The target is the negative regulator GrlR from Escherichia.

Target sequence: MIMKDGIYSLIFISSEDSCGEGVLVKNGNLITGGDIAFVYQGILSEEDDIILHVHRYNHEIPSVLNIDQDYQLVIPKKVLSNNSNAAVHCHVRGNEKLFVDVYAKFIEPLII

Starting minibinder: DEEEVEELLEEVQEAIEELKKTGDKKKAKKALRKVIEFLINHDDDVPDEFEDEIDELQEILMSN

The two are predicted to dock like this:
């Protein structure tokens, strides 16, 4: 169990030098979240890299990766944090030159 | 590696100061990237100073 269930704040910077912030919720194997332009969903796996599905719901806000379409981020399966906070390098599936470096800070546990 | 941590903290403070003076975000973005990359590569003990610095960078970058 690497990350504890809860609500996390996100700060991130992309390969395009764009910064953003968002929120992520971990509930068991489910990770879900969003920011002012995107929603993210994924299922944690101990055996494979994690695929985070990223869907753009607000087309008026530029993407930090400058991508018009939905995409998938690959999160390394070996996220080694037994603490509340984590830093991770995520790349676009199929294109390692497009990436987002993310810092996730634990805010609070789930109450429901 | 105390020396690397000290250098990054100084770079962050210089970048925050420049952003406040000039409005130019370039150094602050570079500093944020370096801090996150450091944490990715040293993913055990996160110094408390880095959390405070990340919070400050986030506030100044997202408010401008």
């Amino acid at each position: 169990m690497i990350m504890k269930d809860g609500i996390y704040s996100l700060i991130f910077i992309s390969s395009e030098d764009s910064c953003g912030e968002g929120v992520l919720v971990k509930n068991g194997n489910l990770i879900t979240g969003g920011d002012i332009a995107f929603v993210y969903q994924g299922i944690l796996s101990e055996e494979d890299d994690i695929i985070l599905h990223v869907h753009r719901y607000n087309h008026e806000i530029p993407s930090v990766l400058n991508i018009d379409q939905d995409y998938q981020l690959v999160i390394p399966k070996k996220v080694l944090s037994n603490n509340s906070n984590a830093a991770v390098h995520c790349h676009v599936r199929g294109n390692e030159k497009l990436f987002v470096d993310v810092y996730a800070k634990f805010i609070e546990p789930l109450i429901i | 590696d105390e020396e690397e941590v000290e250098e990054l903290l100084e770079e962050v403070q210089e970048a925050i100061e420049e952003l406040k003076k000039t409005g130019d975000k370039k150094k602050a973005k570079k500093a944020l990237r370096k801090v996150i990359e450091f944490l990715i590569n040293h993913d055990d003990d996160v110094p408390d100073e880095f959390e405070d610095e990340i919070d400050e960078l986030q506030e100044i970058l997202m408010s401008n």

Every statement about binding here is a prediction drawn from a modeled interface, with structures and outcomes alike computed rather than measured.

The first step changes the binder's lysine 29 to isoleucine, glutamate 51 to serine and glutamine 58 to leucine. The resulting complex is predicted to be far looser than that of the starting design, which remains the incumbent. The old residues hydrogen-bond to the target's Asp17 backbone, Asn85 and Glu21, respectively. All three bonds vanish, and new nonpolar contacts with target Ile13 and Tyr103 apparently cannot compensate.

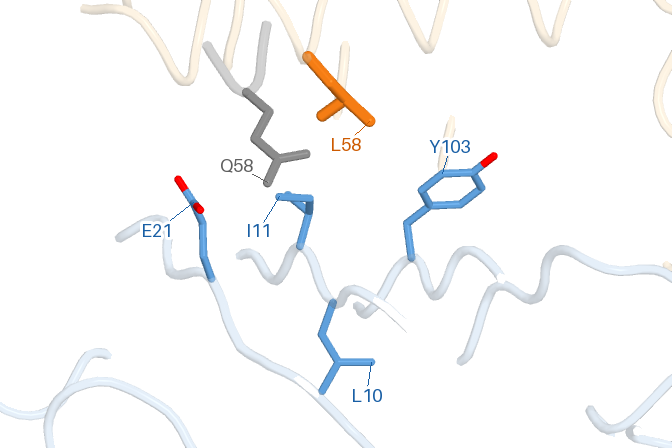
Glutamine 58 to leucine, with the old side chain gray, the new one orange, and target Ile11, Glu21 and Tyr103 blue. These views use one predicted model apiece and draw its polar contacts as dashes; the discussion ignores those that don't recur across predictions.

By the model's reckoning, the variant with isoleucine 36 to asparagine and glutamate 51 to isoleucine is a far weaker binder than the incumbent. It yields no reliable pose, so its contacts are unknown. Plausibly, polar asparagine is a poor substitute where Ile36 lies against target Asp101 and Tyr103, while isoleucine cannot reproduce the hydrogen bond from Glu51 to target Asn85.

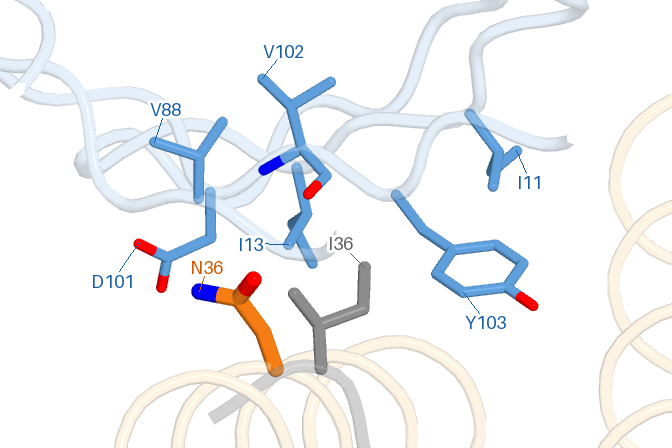
Isoleucine 36 to asparagine, superimposed on the incumbent's pose, near target Asp101 and Tyr103.

Incorporating arginine 33 to valine and aspartate 43 to glycine is expected to reduce affinity sharply. In the binder's second helix, Arg33 forms a salt bridge with target Asp17 and a hydrogen bond to the Ser14 backbone. Short, uncharged valine keeps only the contact with target Ile13. In the binder's loop, glycine gives up contact with target Leu80, which may add to the cost.

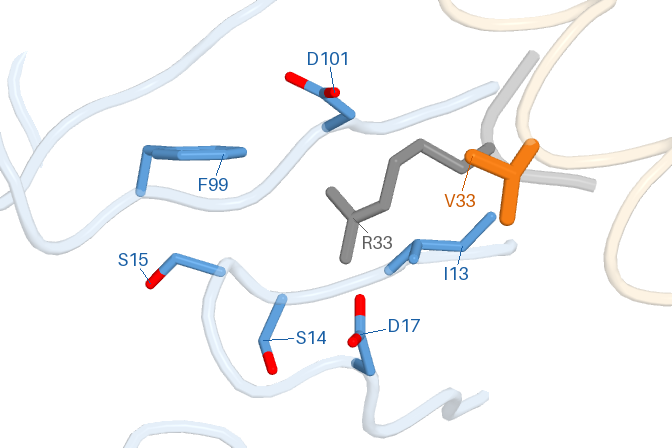
Arginine 33 to valine, near target Ile13, Ser14 and Asp17.

The variant with lysine 29 to histidine, glutamate 37 to arginine and methionine 62 to histidine looks, in the model, like a worse binder than the incumbent. Arg37 turns a like-charge pairing with target Asp101 into a salt bridge. Losses elsewhere may outweigh this: His29 drops the bond to the target's Asp17 backbone, and His62 bonds to target Glu21 but abandons Cys19 and Gly20.

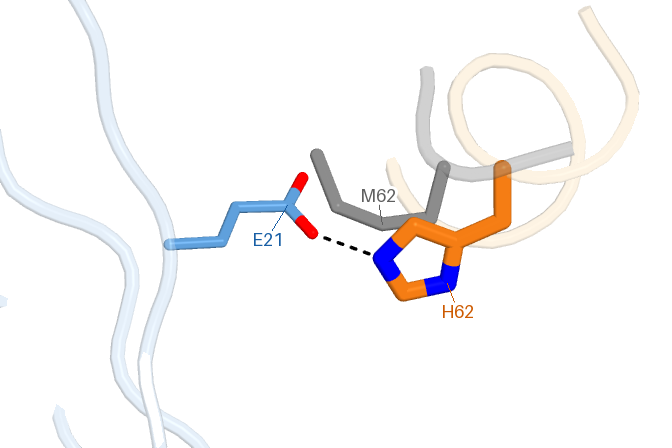
Methionine 62 to histidine beside target Glu21, with the old binder superimposed on the new pose.

The complex formed by the target and the binder bearing glutamate 37 to lysine and methionine 62 to lysine is predicted to be looser than with the incumbent. Lys37 only grazes target Asp101. Lys62 forms a salt bridge with target Glu21 but lacks methionine's contacts with Cys19 and Gly20, suggesting that covering this strand matters more than pairing its charge.

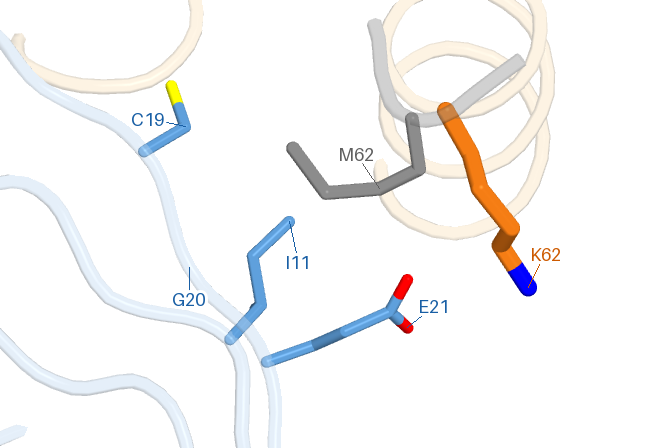
Methionine 62 to lysine, near target Cys19, Gly20 and Glu21.

By the model's reckoning, the variant with proline 47 to alanine and aspartate 48 to glutamate is a stronger binder, and it becomes the incumbent. Neither position, both in the third helix, previously holds a steady contact, and now Ala47 merely brushes target Tyr103. These contacts hardly explain the gain. Removing proline may let the helices settle differently, since binder Lys29, Ile36 and Met62 newly reach target Ile13, Val102 and Ile11, respectively.

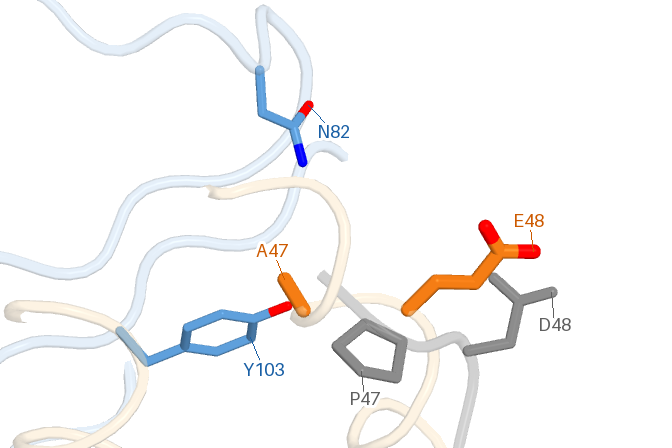
Proline 47 to alanine and aspartate 48 to glutamate near target Asn82 and Tyr103, with the old binder superimposed on the new pose.

Incorporating isoleucine 54 to valine and glutamine 58 to asparagine is expected to reduce affinity. Each side chain loses a carbon yet keeps its target partners, Tyr103 for Val54, and Ile11 and Glu21 for Asn58. The contacts just gained by binder Lys29, Ile36 and Met62 disappear while others form, so the shorter residues may seat the helices less favorably.

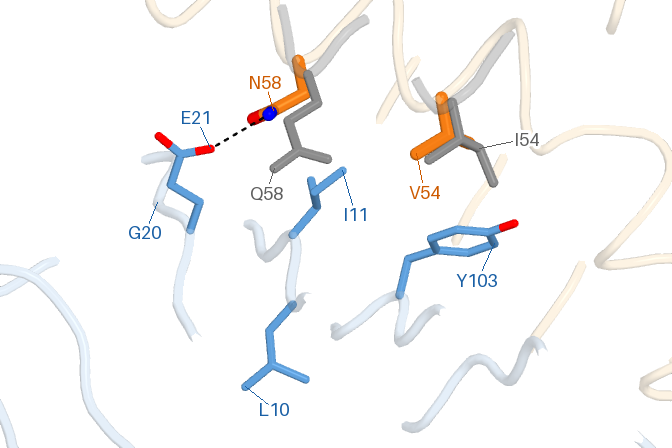
Glutamine 58 to asparagine and isoleucine 54 to valine, near target Ile11, Glu21 and Tyr103.

With lysine 29 to histidine, isoleucine 40 to leucine and glutamate 51 to aspartate, the modeled binder looks far worse than the incumbent. Leu40 still meets target Ala87, Val88 and His89, and Asp51 hydrogen-bonds to target Asn85 and Tyr103. His29 keeps its backbone bond but leaves target Ile13 and Cys19. Lysine's long aliphatic stem may be missed, although this step does not isolate it.

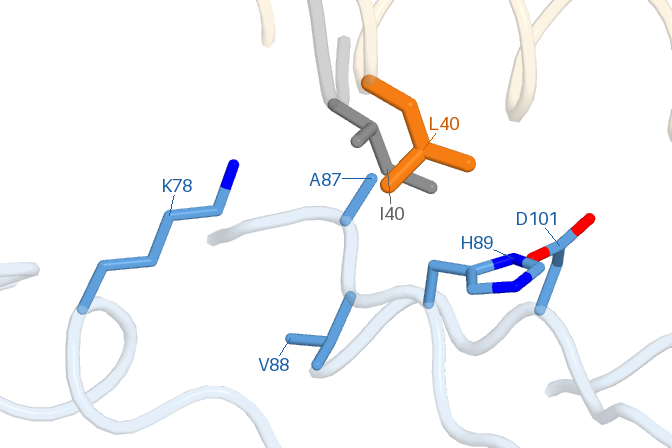
Isoleucine 40 to leucine, near target Ala87, Val88 and His89.

The complex with the binder bearing glutamate 10 to lysine, isoleucine 36 to leucine and isoleucine 54 to valine is predicted to be about as tight as with the incumbent, which stays. Binder position 10 makes no steady contact either way. Leu36 holds target Asp101 and Tyr103 while releasing Val102, and Val54 still meets Tyr103. These aliphatic exchanges seem tolerated, though opposing effects could cancel.

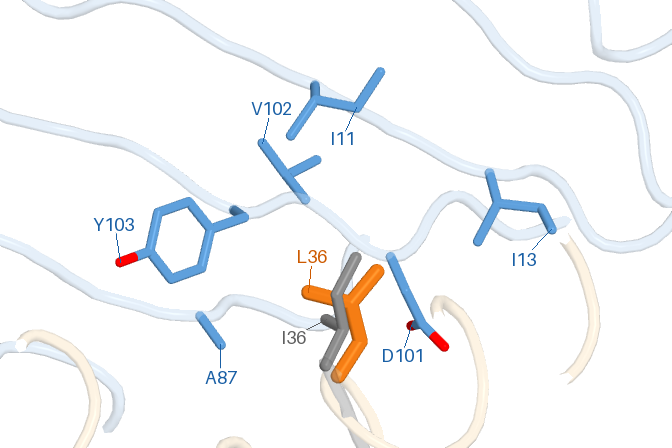
Isoleucine 36 to leucine, near target Asp101, Val102 and Tyr103.

By the model's reckoning, the variant with isoleucine 36 to phenylalanine, isoleucine 40 to tyrosine and glutamine 58 to valine is a much weaker binder than the incumbent. The rings reach farther, Phe36 to target Ile13 and Tyr40 to target Val79, but Val58 cannot hydrogen-bond to target Glu21. That loss, or aromatic bulk wedged between helix and sheet, could be responsible.

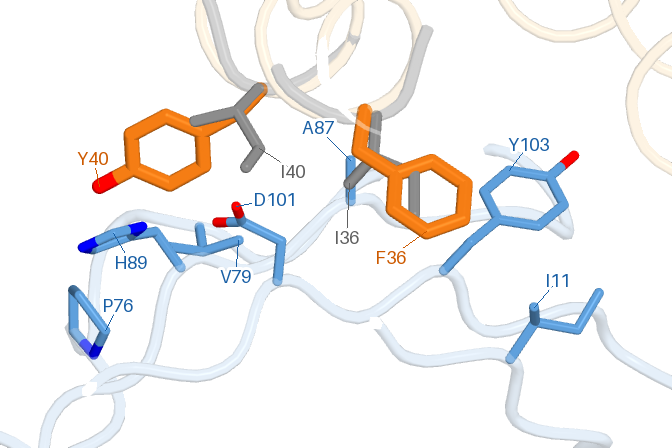
Isoleucine 36 to phenylalanine and isoleucine 40 to tyrosine, near target Val79, His89 and Tyr103.

Incorporating isoleucine 36 to tyrosine, aspartate 44 to threonine and glutamine 58 to asparagine is expected to reduce affinity greatly. Tyr36 adds a hydrogen bond to the target's Ile11 backbone, Thr44 adds one to target Asn82, and Asn58 retains the bond to target Glu21. The contacts do not account for the decline, although a ring at binder position 36 may again fit poorly.

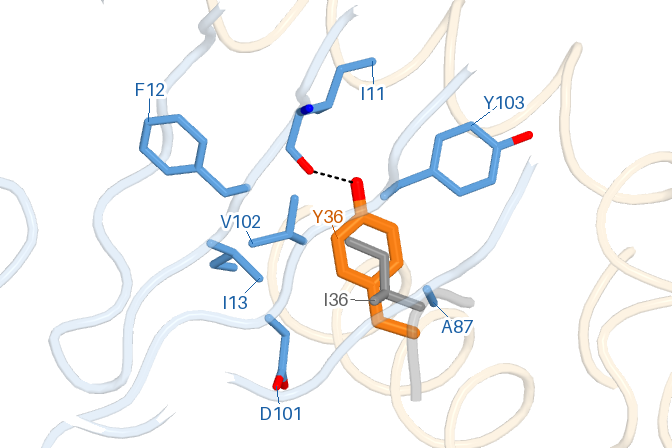
Isoleucine 36 to tyrosine, near target Ile11, Ile13 and Tyr103.

The variant with leucine 32 to isoleucine, aspartate 44 to serine and leucine 61 to valine looks, as computed, like a far worse binder than the incumbent. Ile32 stays against target Ile11, and Ser44 gains hydrogen bonds to target Ser81 and Asn82. However, Val61 loses a faint contact with target Cys19, and binder Lys29 lets go of target Ile13 and Asp17. Two added beta-branched residues, which helices generally accommodate less readily than leucine, may disturb this region.

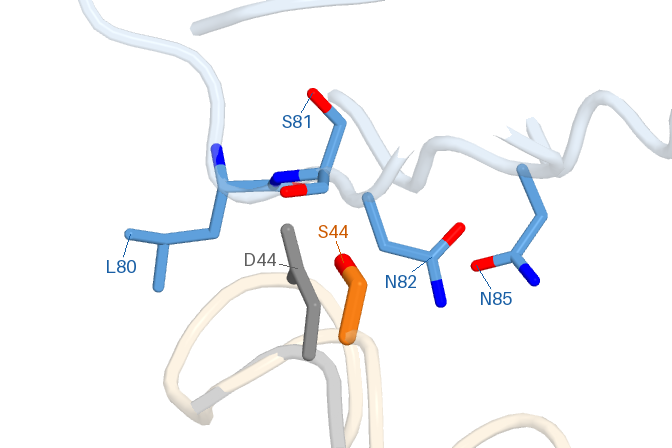
Aspartate 44 to serine, near target Leu80, Ser81 and Asn82.

When the binder bears glutamate 37 to arginine, isoleucine 54 to phenylalanine and aspartate 55 to asparagine, the complex is predicted to be looser than with the incumbent. Arg37 again pairs with target Asp101, and Phe54 remains against target Tyr103. Neutral Asn55 trades a salt bridge with target Lys105 for a hydrogen bond. The lost charge or the larger ring may cancel any benefit from arginine.

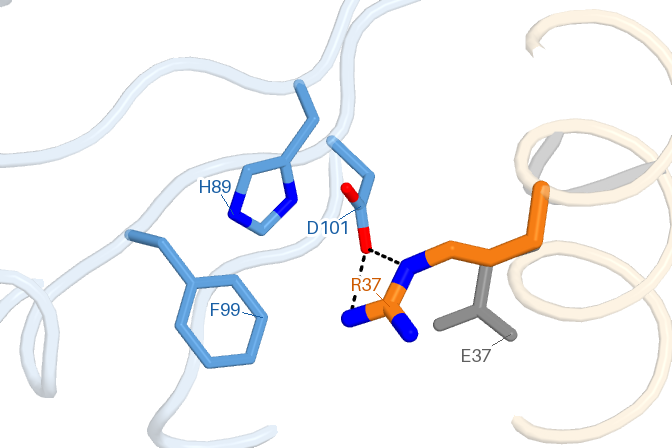
Glutamate 37 to arginine, near target His89, Phe99 and Asp101.

By the model's reckoning, the variant with leucine 39 to isoleucine and aspartate 44 to asparagine is a stronger binder, and both edits pass into the incumbent. Ile39 adds target Ala87 to its contact with Tyr103. Where Asp44 only skims the target loop, Asn44 rests on target Ala86, hydrogen-bonds to the Ala87 backbone and uses its own backbone to bond with Asn83. Binder Ala47 also gains a backbone bond to target Tyr103. An amide can donate a hydrogen bond where a carboxylate cannot, which may help anchor the loop, though either edit could contribute.

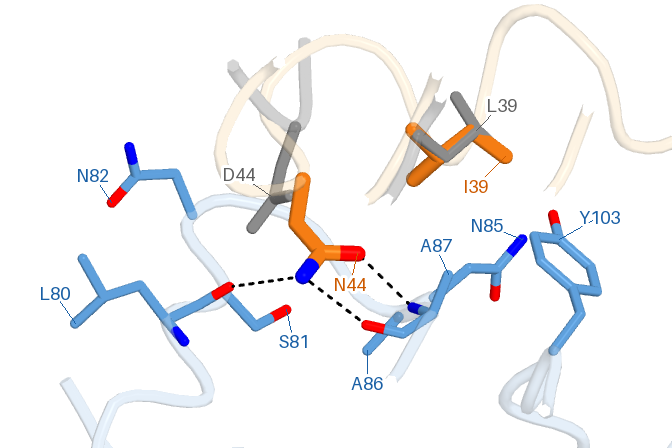
Aspartate 44 to asparagine and leucine 39 to isoleucine, near target Ala86, Ala87 and Tyr103.

Incorporating isoleucine 39 to tyrosine and isoleucine 54 to histidine is expected to reduce affinity steeply. Both new rings still touch target Tyr103, but binder Asn44 loses its bond to target Asn83, and binder Lys29 and Ile36 each shed a contact. The surface around Tyr103 seems to suit aliphatic neighbors better than bulky, partly polar rings.

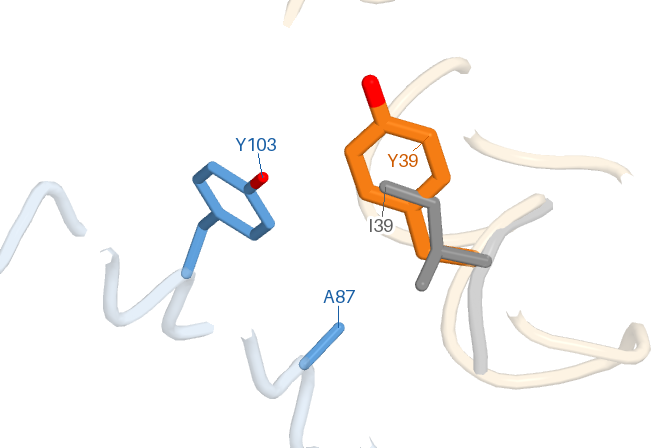
Isoleucine 39 to tyrosine, near target Ala87 and Tyr103.

The variant with isoleucine 36 to leucine, glutamate 48 to aspartate and leucine 61 to isoleucine looks, in the model, like a better binder, and becomes the incumbent. Leu36 keeps target Asp101 and Tyr103 but leaves Val102. Asp48, the starting residue restored, exchanges a hydrogen bond to the target's Ser84 backbone for bonds to the backbone and side chain of Asn85. Ile61 settles against target Cys19, which leucine only grazes. Since Leu36 also appears in a neutral step, the other edits are plausible contributors, but none is isolated.

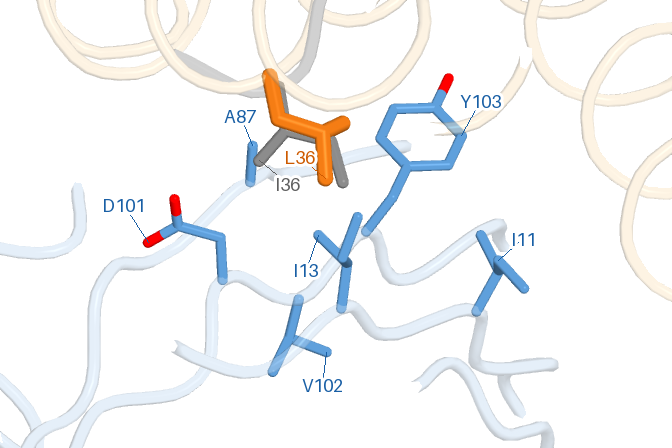
Isoleucine 36 to leucine, with target Ile11, Ile13, Asp101 and Tyr103.

This incumbent is the best design overall and is predicted to bind far better than the start. It carries Leu36, Ile39, Asn44, Ala47 and Ile61.

Final sequence: DEEEVEELLEEVQEAIEELKKTGDKKKAKKALRKVLEFIINHDNDVADEFEDEIDELQEIIMSN

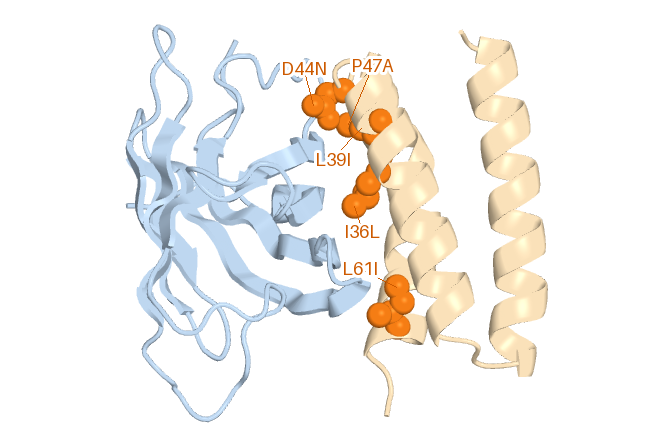
The final complex, with the target pale blue, the binder pale orange and side chains that differ from the start as orange spheres.

The predictions favor a binder that lays aliphatic side chains across GrlR's strands. Leucine or isoleucine at 36 and isoleucines at 39 and 54 surround target Tyr103, with alanine at 47 close by. Binder Ile40 covers target Ala87 to His89, while binder Ile61 and Met62 cover target Cys19 to Glu21.

Around this core, they favor polar residues of suitable reach: binder Lys29 and Arg33 toward target Asp17, binder Asp55 toward target Lys105, and binder Gln58 toward target Glu21. The binder's short Asn44 and Asp48 supply hydrogen bonds along the target segment from Asn83 to Ala87.

The predictions disfavor designs with rings at binder positions 36, 39, 40 or 54, asparagine at 36, or the replacements tried for Lys29, Arg33, Gln58 and Met62, though each caution rests on combined edits. An added salt bridge to target Asp101 or Glu21 is not enough to rescue any of the variants that give up established contacts elsewhere.